User: How does this 69-residue minibinder sit on its target, the C-lysozyme inhibitor from Tatumella?

Target: MIFRKACAVALLSATALPVVAQPLPGLSSLIDSQQGRRAFSQLIAGQHLPGWIKKGGVETPMQEVTLNNTTYQVYYSCKPHDCAAERFALIYSPADNSMSGLWSRNDEKHNKEQLRWLNISDKFSIDGKTVLYAAISGSLANHPHDFNFSNQN

Starting binder: MLFEIIARALFKIFSIPSDDKGELNFKNYDKKKEKISSYLSNFSPKRKKALFLILLDIVKADEAKSKKQ

The predicted pose of the binder on its target:
Amino acid sequence: MIFRKACAVALLSATALPVVAQPLPGLSSLIDSQQGRRAFSQLIAGQHLPGWIKKGGVETPMQEVTLNNTTYQVYYSCKPHDCAAERFALIYSPADNSMSGLWSRNDEKHNKEQLRWLNISDKFSIDGKTVLYAAISGSLANHPHDFNFSNQN
Amino acid sequence: MLFEIIARALFKIFSIPSDDKGELNFKNYDKKKEKISSYLSNFSPKRKKALFLILLDIVKADEAKSKKQ
Repeated sequence: MIFRKACAVALLSATALPVVAQPLPGLSSLIDSQQGRRAFSQLIAGQHLPGWIKKGGVETPMQEVTLNNTTYQVYYSCKPHDCAAERFALIYSPADNSMSGLWSRNDEKHNKEQLRWLNISDKFSIDGKTVLYAAISGSLANHPHDFNFSNQN
Repeated sequence: MLFEIIARALFKIFSIPSDDKGELNFKNYDKKKEKISSYLSNFSPKRKKALFLILLDIVKADEAKSKKQ
């Protein structure tokens, strides 16, 4: 089992959250589980992803979103020592063990961002892409209740 | 600069299948604009707010880069 770095990213502030003593799971915890490892291996097979994604990057605690009455877990990590340059987000459904992902490369010198979408079904397309990009942009962390969507809203 | 930031985010989220590189491509801009407009017209208020929040965070990040320069 790969040793996790700090249990909760930026959650140890004395002025922050009432649950600071209980770390939330990150991407490494998901891919170390039997079901998550299997789904992750299928997600990344043949995708030409950088090694830091497979080994584990700098991760944040898992967040949840609800899309059409299904709860998804959203995971984020970034390239060690270079988080602005490369970021990775993954959305996971425990109900059916499905995964979709987004790898972002940002060339700030040329103001260019390249995206690699992983396993995005047509049904999931817009809502899933919105959530994954919100995780990359920091918007999901900044607005944790604003990315729950249904057919009625 | 602001228009390019907004267009960049919209093209990424609504990525019309052309290639998997995700680069901005202004060829066929009118066709991509029409497809994005169609998606936006069907967005619920909640989805429009979510998109707006993403765009705000992109703008804030761009302003932070300008201060460093």

Advisor: All structures and binding outcomes here are computed, not measured. The target residues involved are numbered above 100; lower numbers belong to the binder.

Helix 1 lays Ile13 against Tyr133 and Phe14 against Ile126. Helix 3 sets Ala50 and Ile54 on a hydrophobic patch around Phe147, while Arg47 pairs with Asp127. Each round is judged against the reference, the best design so far.

User: True or false: I13D, S44Q and K46M together strengthen binding.

Advisor: False; predicted binding weakens. Ile13 lay on Tyr133, while Ser44 and Lys46 hydrogen-bonded to the target's backbone. The variant cannot be placed reliably, but aspartate plausibly suits that aromatic neighbour poorly.

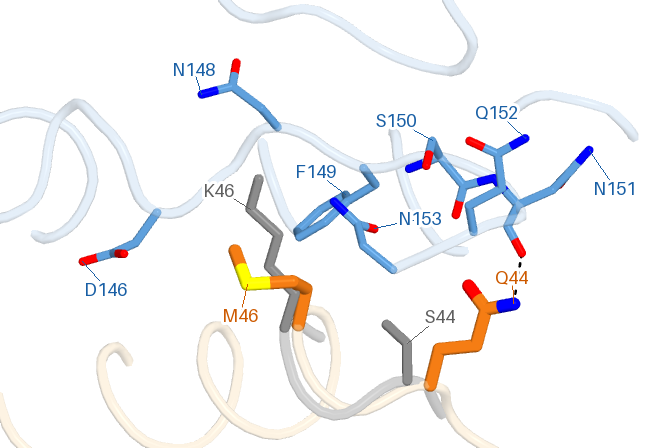
K46M and S44Q near Asn148, Phe149 and Asn153, with old side chains gray, new ones orange and target residues blue. These views use one predicted model apiece and draw its polar contacts as dashes; the text counts only contacts that most of the models share.

User: Does F14W bind more tightly or more loosely than the reference?

Advisor: Neither; it is predicted to bind about as well and is not kept. Tryptophan rests on Ile126 as phenylalanine did, and Ile13 picks up Thr130 without evident benefit.

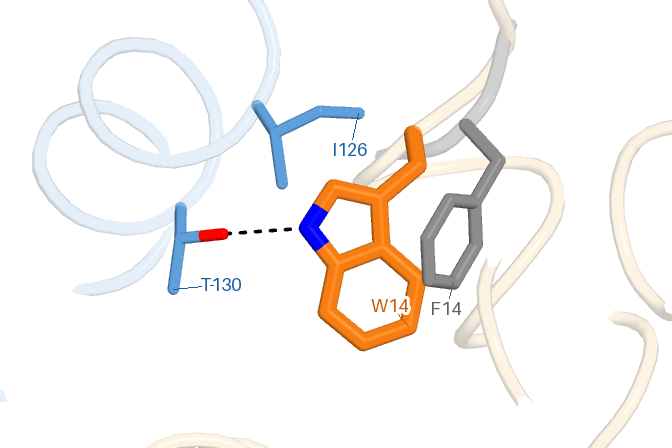
F14W beside Ile126 and Thr130.

User: Explain what F14M, F43E and I54S do to binding.

Advisor: They severely impair predicted binding, leaving the pose uncertain. Both phenylalanines touched Ile126, and Ile54 covered Tyr133, Ala134 and Phe147. Glutamate and serine probably sacrifice hydrophobic packing, though no replacement is isolated.

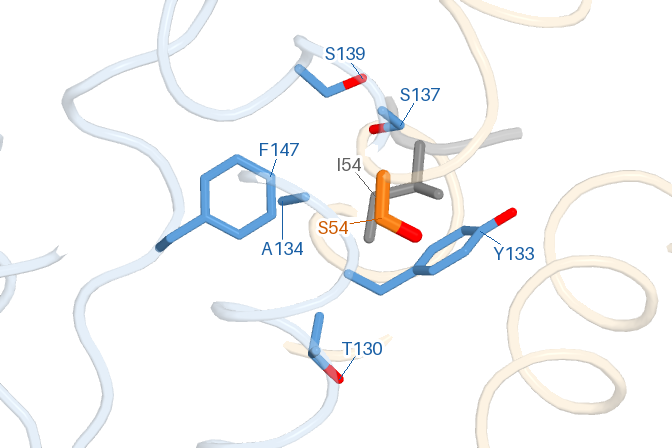
I54S near Tyr133, Ala134 and Phe147.

User: Thinking about S44N, L53W and K65Y. Worth it?

Advisor: Probably not; binding is predicted to fall. Trp53 keeps leucine's neighbours, His143 and Asp146, and adds hydrogen bonds, while Tyr65 bonds to Glu108, which lysine only grazed. However, residues 44 and 47 lose their bonds to the Asn153 backbone, which may outweigh those gains.

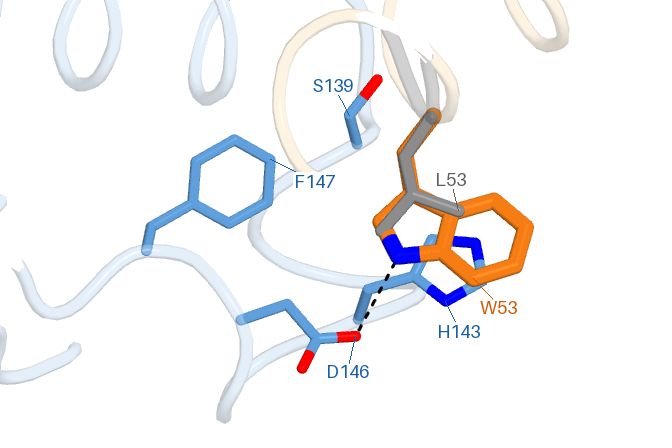
L53W beside Ser139, His143 and Asp146.

User: True or false: R8K, K32D and I58V strengthen binding.

Advisor: False; predicted binding is essentially unchanged, so the reference stands. Position 8 still just brushes Asn111, and position 32 has no lasting partner. The shorter Val58 nearly loses Tyr133, suggesting that contact is secondary.

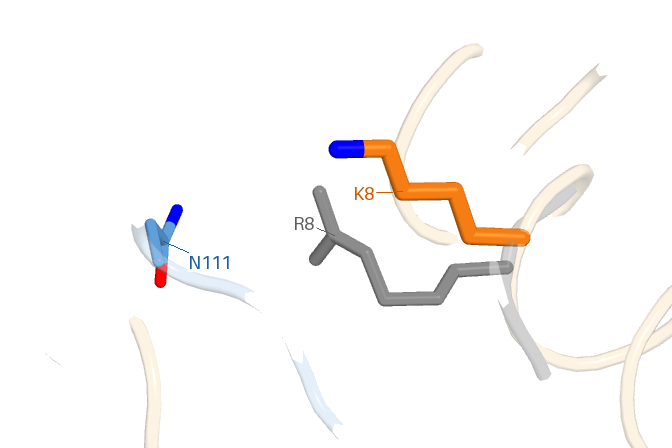
R8K near Asn111.

User: Is the F14Y variant tighter or looser?

Advisor: Tighter, by prediction, and it becomes the reference. The ring keeps Ile126, adds contact with Lys129 and Thr130, and hydrogen-bonds to Thr130. Since the larger tryptophan brought no gain, the hydroxyl probably matters more than bulk.

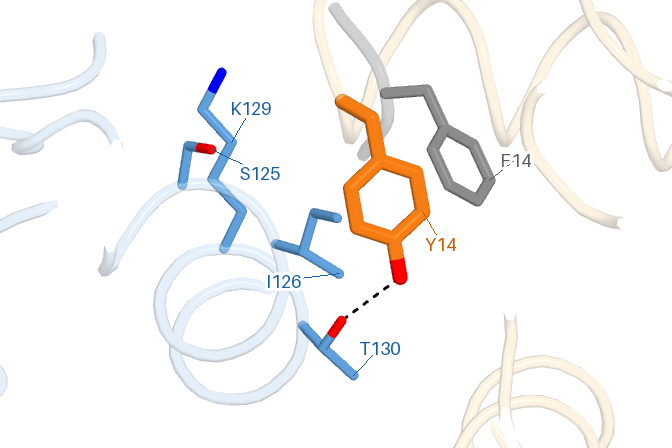
F14Y among Ile126, Lys129 and Thr130.

User: Explain what M1N, L10V and K21G do.

Advisor: They enhance predicted binding and are carried forward. None of these positions touches the target steadily before or after, so the contacts do not explain the gain.

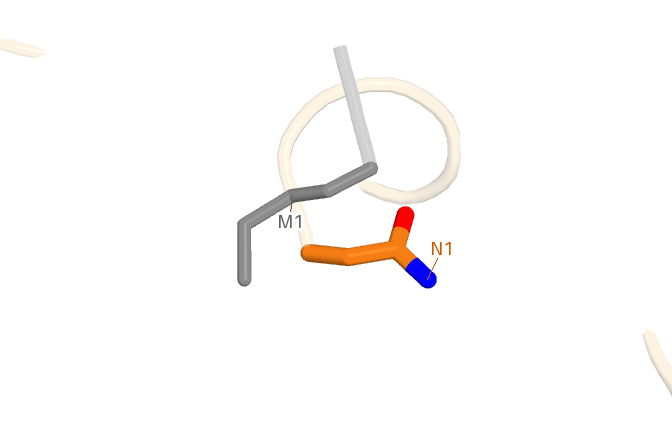
M1N, with no target residue close enough to show.

User: Are I13R, S44T and L53G worth making?

Advisor: Probably not; a large drop in binding is predicted, with no dependable pose. Arginine puts charge where Ile13 met Tyr133, glycine removes the side chain lying on His143 and Asp146, and threonine may disturb the bond to Asn153. Any could contribute.

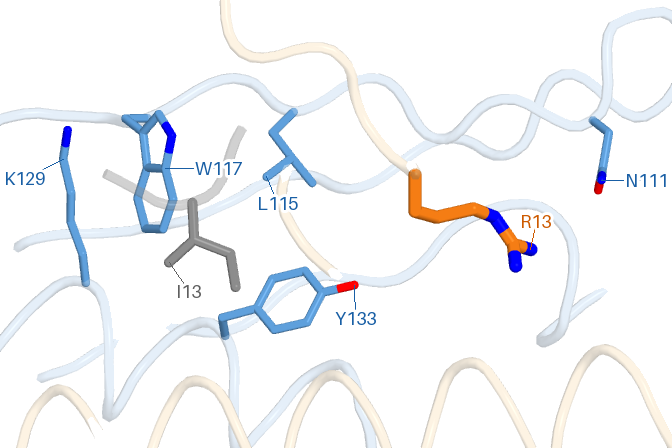
I13R laid onto the earlier pose, near Trp117, Lys129 and Tyr133.

User: True or false: K46N, A50M and I54V strengthen binding.

Advisor: False; modelled binding gets weaker. Met50 still meets Phe147 and Phe149, but Val54 loses Thr130, and residues 44, 46 and 47 lose their hydrogen bonds to the target's backbone. The bulkier methionine or shorter asparagine may unsettle that network.

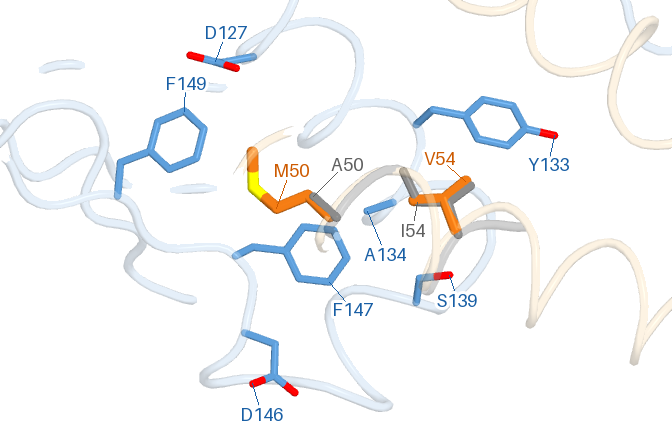
I54V and A50M near Tyr133, Phe147 and Phe149, with the old binder laid onto the new pose.

User: Do A50G, I54S and D57T make binding tighter or looser?

Advisor: Far looser, the prediction says, and no trustworthy pose emerges. Ala50 and Ile54 shared Phe147, and Asp57 bonded to Ser139. Glycine and serine offer less nonpolar surface, and glycine may also destabilize the helix.

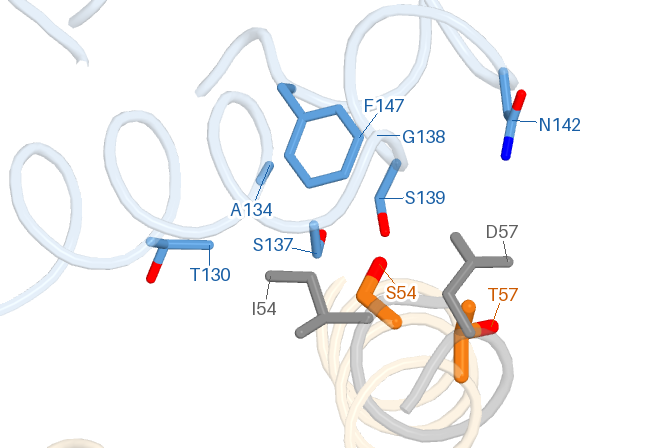
I54S and D57T laid onto the earlier pose, near Ala134, Ser139 and Phe147.

User: Explain what K12Q does.

Advisor: It leaves predicted binding about the same, so Lys12 stays. Glutamine keeps the Leu115 contact and trades the salt bridge with Glu113 for a hydrogen bond to its backbone. The positive charge appears dispensable.

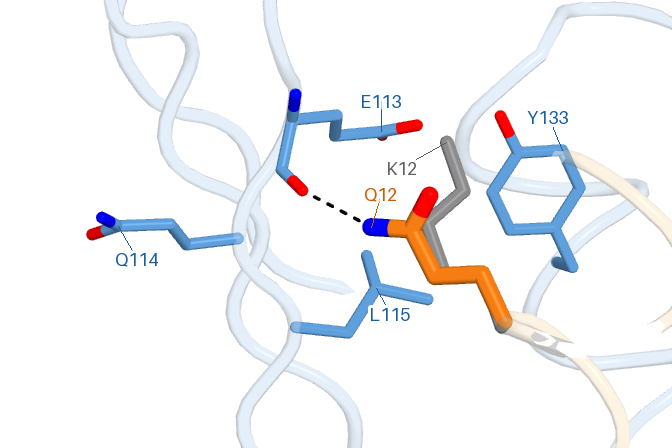
K12Q beside Glu113 and Leu115.

User: Thinking about Y14R, S15Y and R47K. Worth it?

Advisor: Probably not; binding is expected to fall steeply, and the placement is unreliable. Tyr14 bonded to Thr130, Ser15 to Lys129, and Arg47 to Asp127 and the backbone of Ser150 and Asn153. Lysine preserves charge but lacks arginine's spread of hydrogen-bond donors, one possible cause among several.

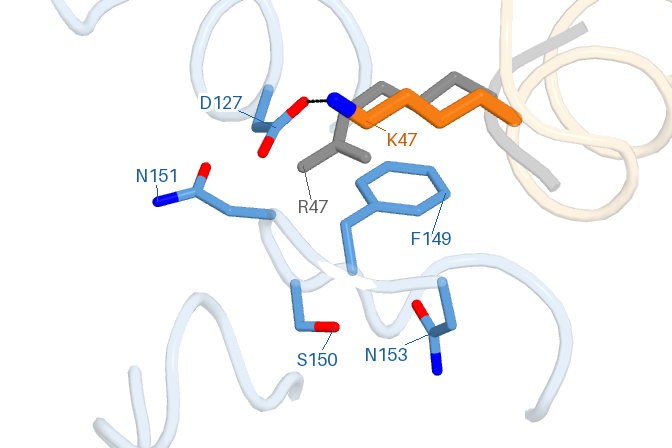
R47K near Asp127, Ser150 and Asn153.

User: True or false: I13E, S15R and F43Y strengthen binding.

Advisor: False; computed binding is much weaker. The binder shifts: position 13 leaves Tyr133, position 15 releases Lys129, and Tyr14 loses Ile126 and Thr130, although Tyr43 retains Ile126. The new charges may dislodge helix 1.

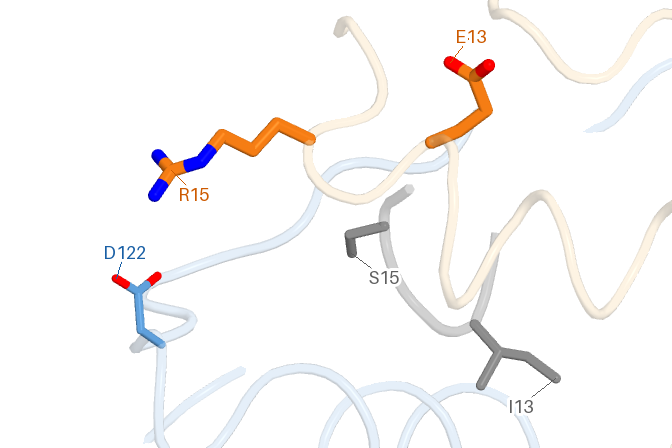
I13E and S15R near Asp122, with the old binder laid onto the new pose.

User: With I6A, K32Y and E34K, is binding tighter or looser?

Advisor: Tighter in the prediction, making this the new reference. None has a steady target partner, before or after. Ile13 gains contact with Lys129, so the effect may be indirect, but its cause is unclear.

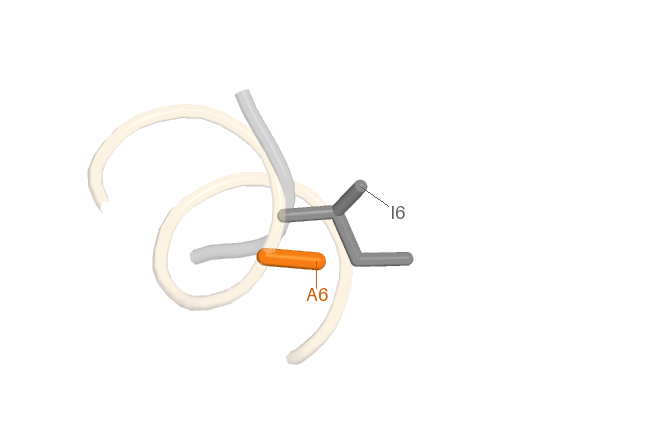
I6A, with no target residue near enough to draw.

User: Explain what I54V, D57E and D62K do.

Advisor: They leave predicted binding essentially unchanged and are not adopted. Val54 loses Thr130 but holds the hydrophobic patch. Glu57 keeps the Asn142 bond, drops the one to Ser139 and reaches Ser137 and Gly138, while Lys62 newly skims Asn111. Valine seems tolerable here, hinting that A50M or K46N drove the loss in its earlier round.

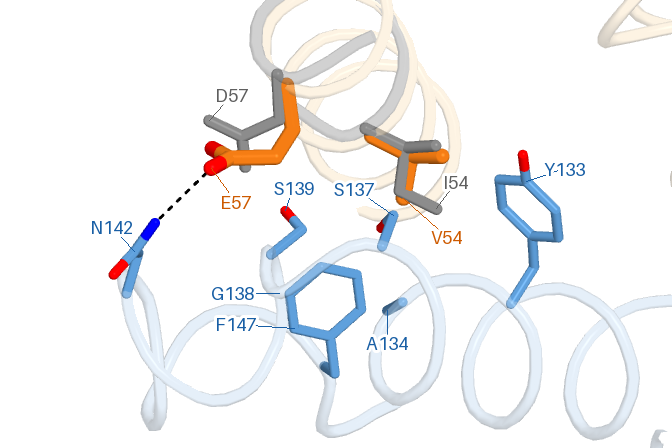
I54V and D57E near Tyr133, Ser139, Asn142 and Phe147.

User: Are K12R, I13W and I54W worth a try?

Advisor: Probably not; predicted binding falls sharply, without a credible pose. Lys12 paired with Glu113, and both isoleucines lay against Tyr133. Two tryptophans may overcrowd that surface, though their effect cannot be separated from arginine's.

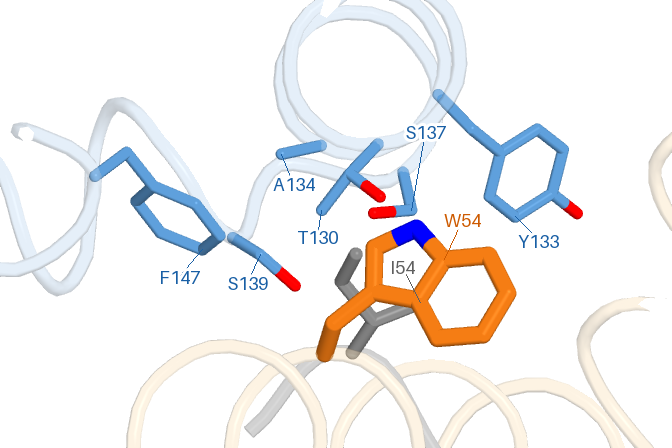
I54W near Thr130, Tyr133 and Phe147.

User: Which design comes out best, and what does this target want?

Advisor: The best carries M1N, I6A, L10V, F14Y, K21G, K32Y and E34K. It is predicted to bind far better than the start, with a confidently modelled interface.

Final binder: NLFEIAARAVFKIYSIPSDDGGELNFKNYDKYKKKISSYLSNFSPKRKKALFLILLDIVKADEAKSKKQ

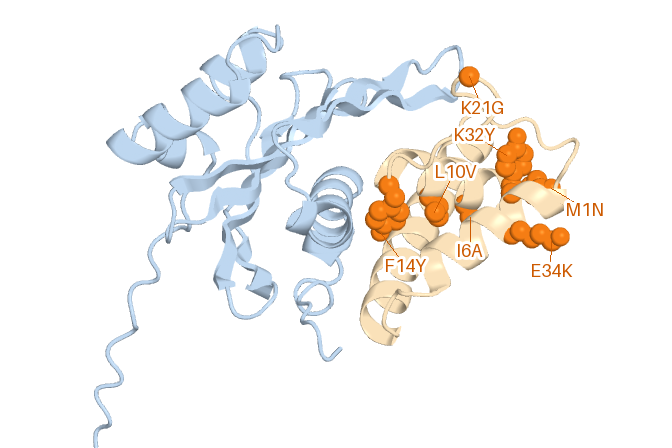
The final complex, with the target pale blue, the binder pale orange and replaced side chains as orange spheres.

The predictions favor modest hydrophobic side chains at the centre: Ile13 and Ile54 against Tyr133, Ala50 on Phe147 and Phe149, and Leu53 beside His143. The clearest individual preference is tyrosine at 14, covering Ile126 while bonding to Thr130. Around these, they favor keeping Arg47 paired with Asp127, and Ser44, Lys46 and Arg47 bonded to the target's C-terminal backbone. Position 12 accepts glutamine, and 54, 57 and 58 appear to tolerate conservative replacements.

They argue against charge at 13, serine at 54, tryptophan at either, and glycine at 50 or 53, although each of those warnings rests on replacements made in combination.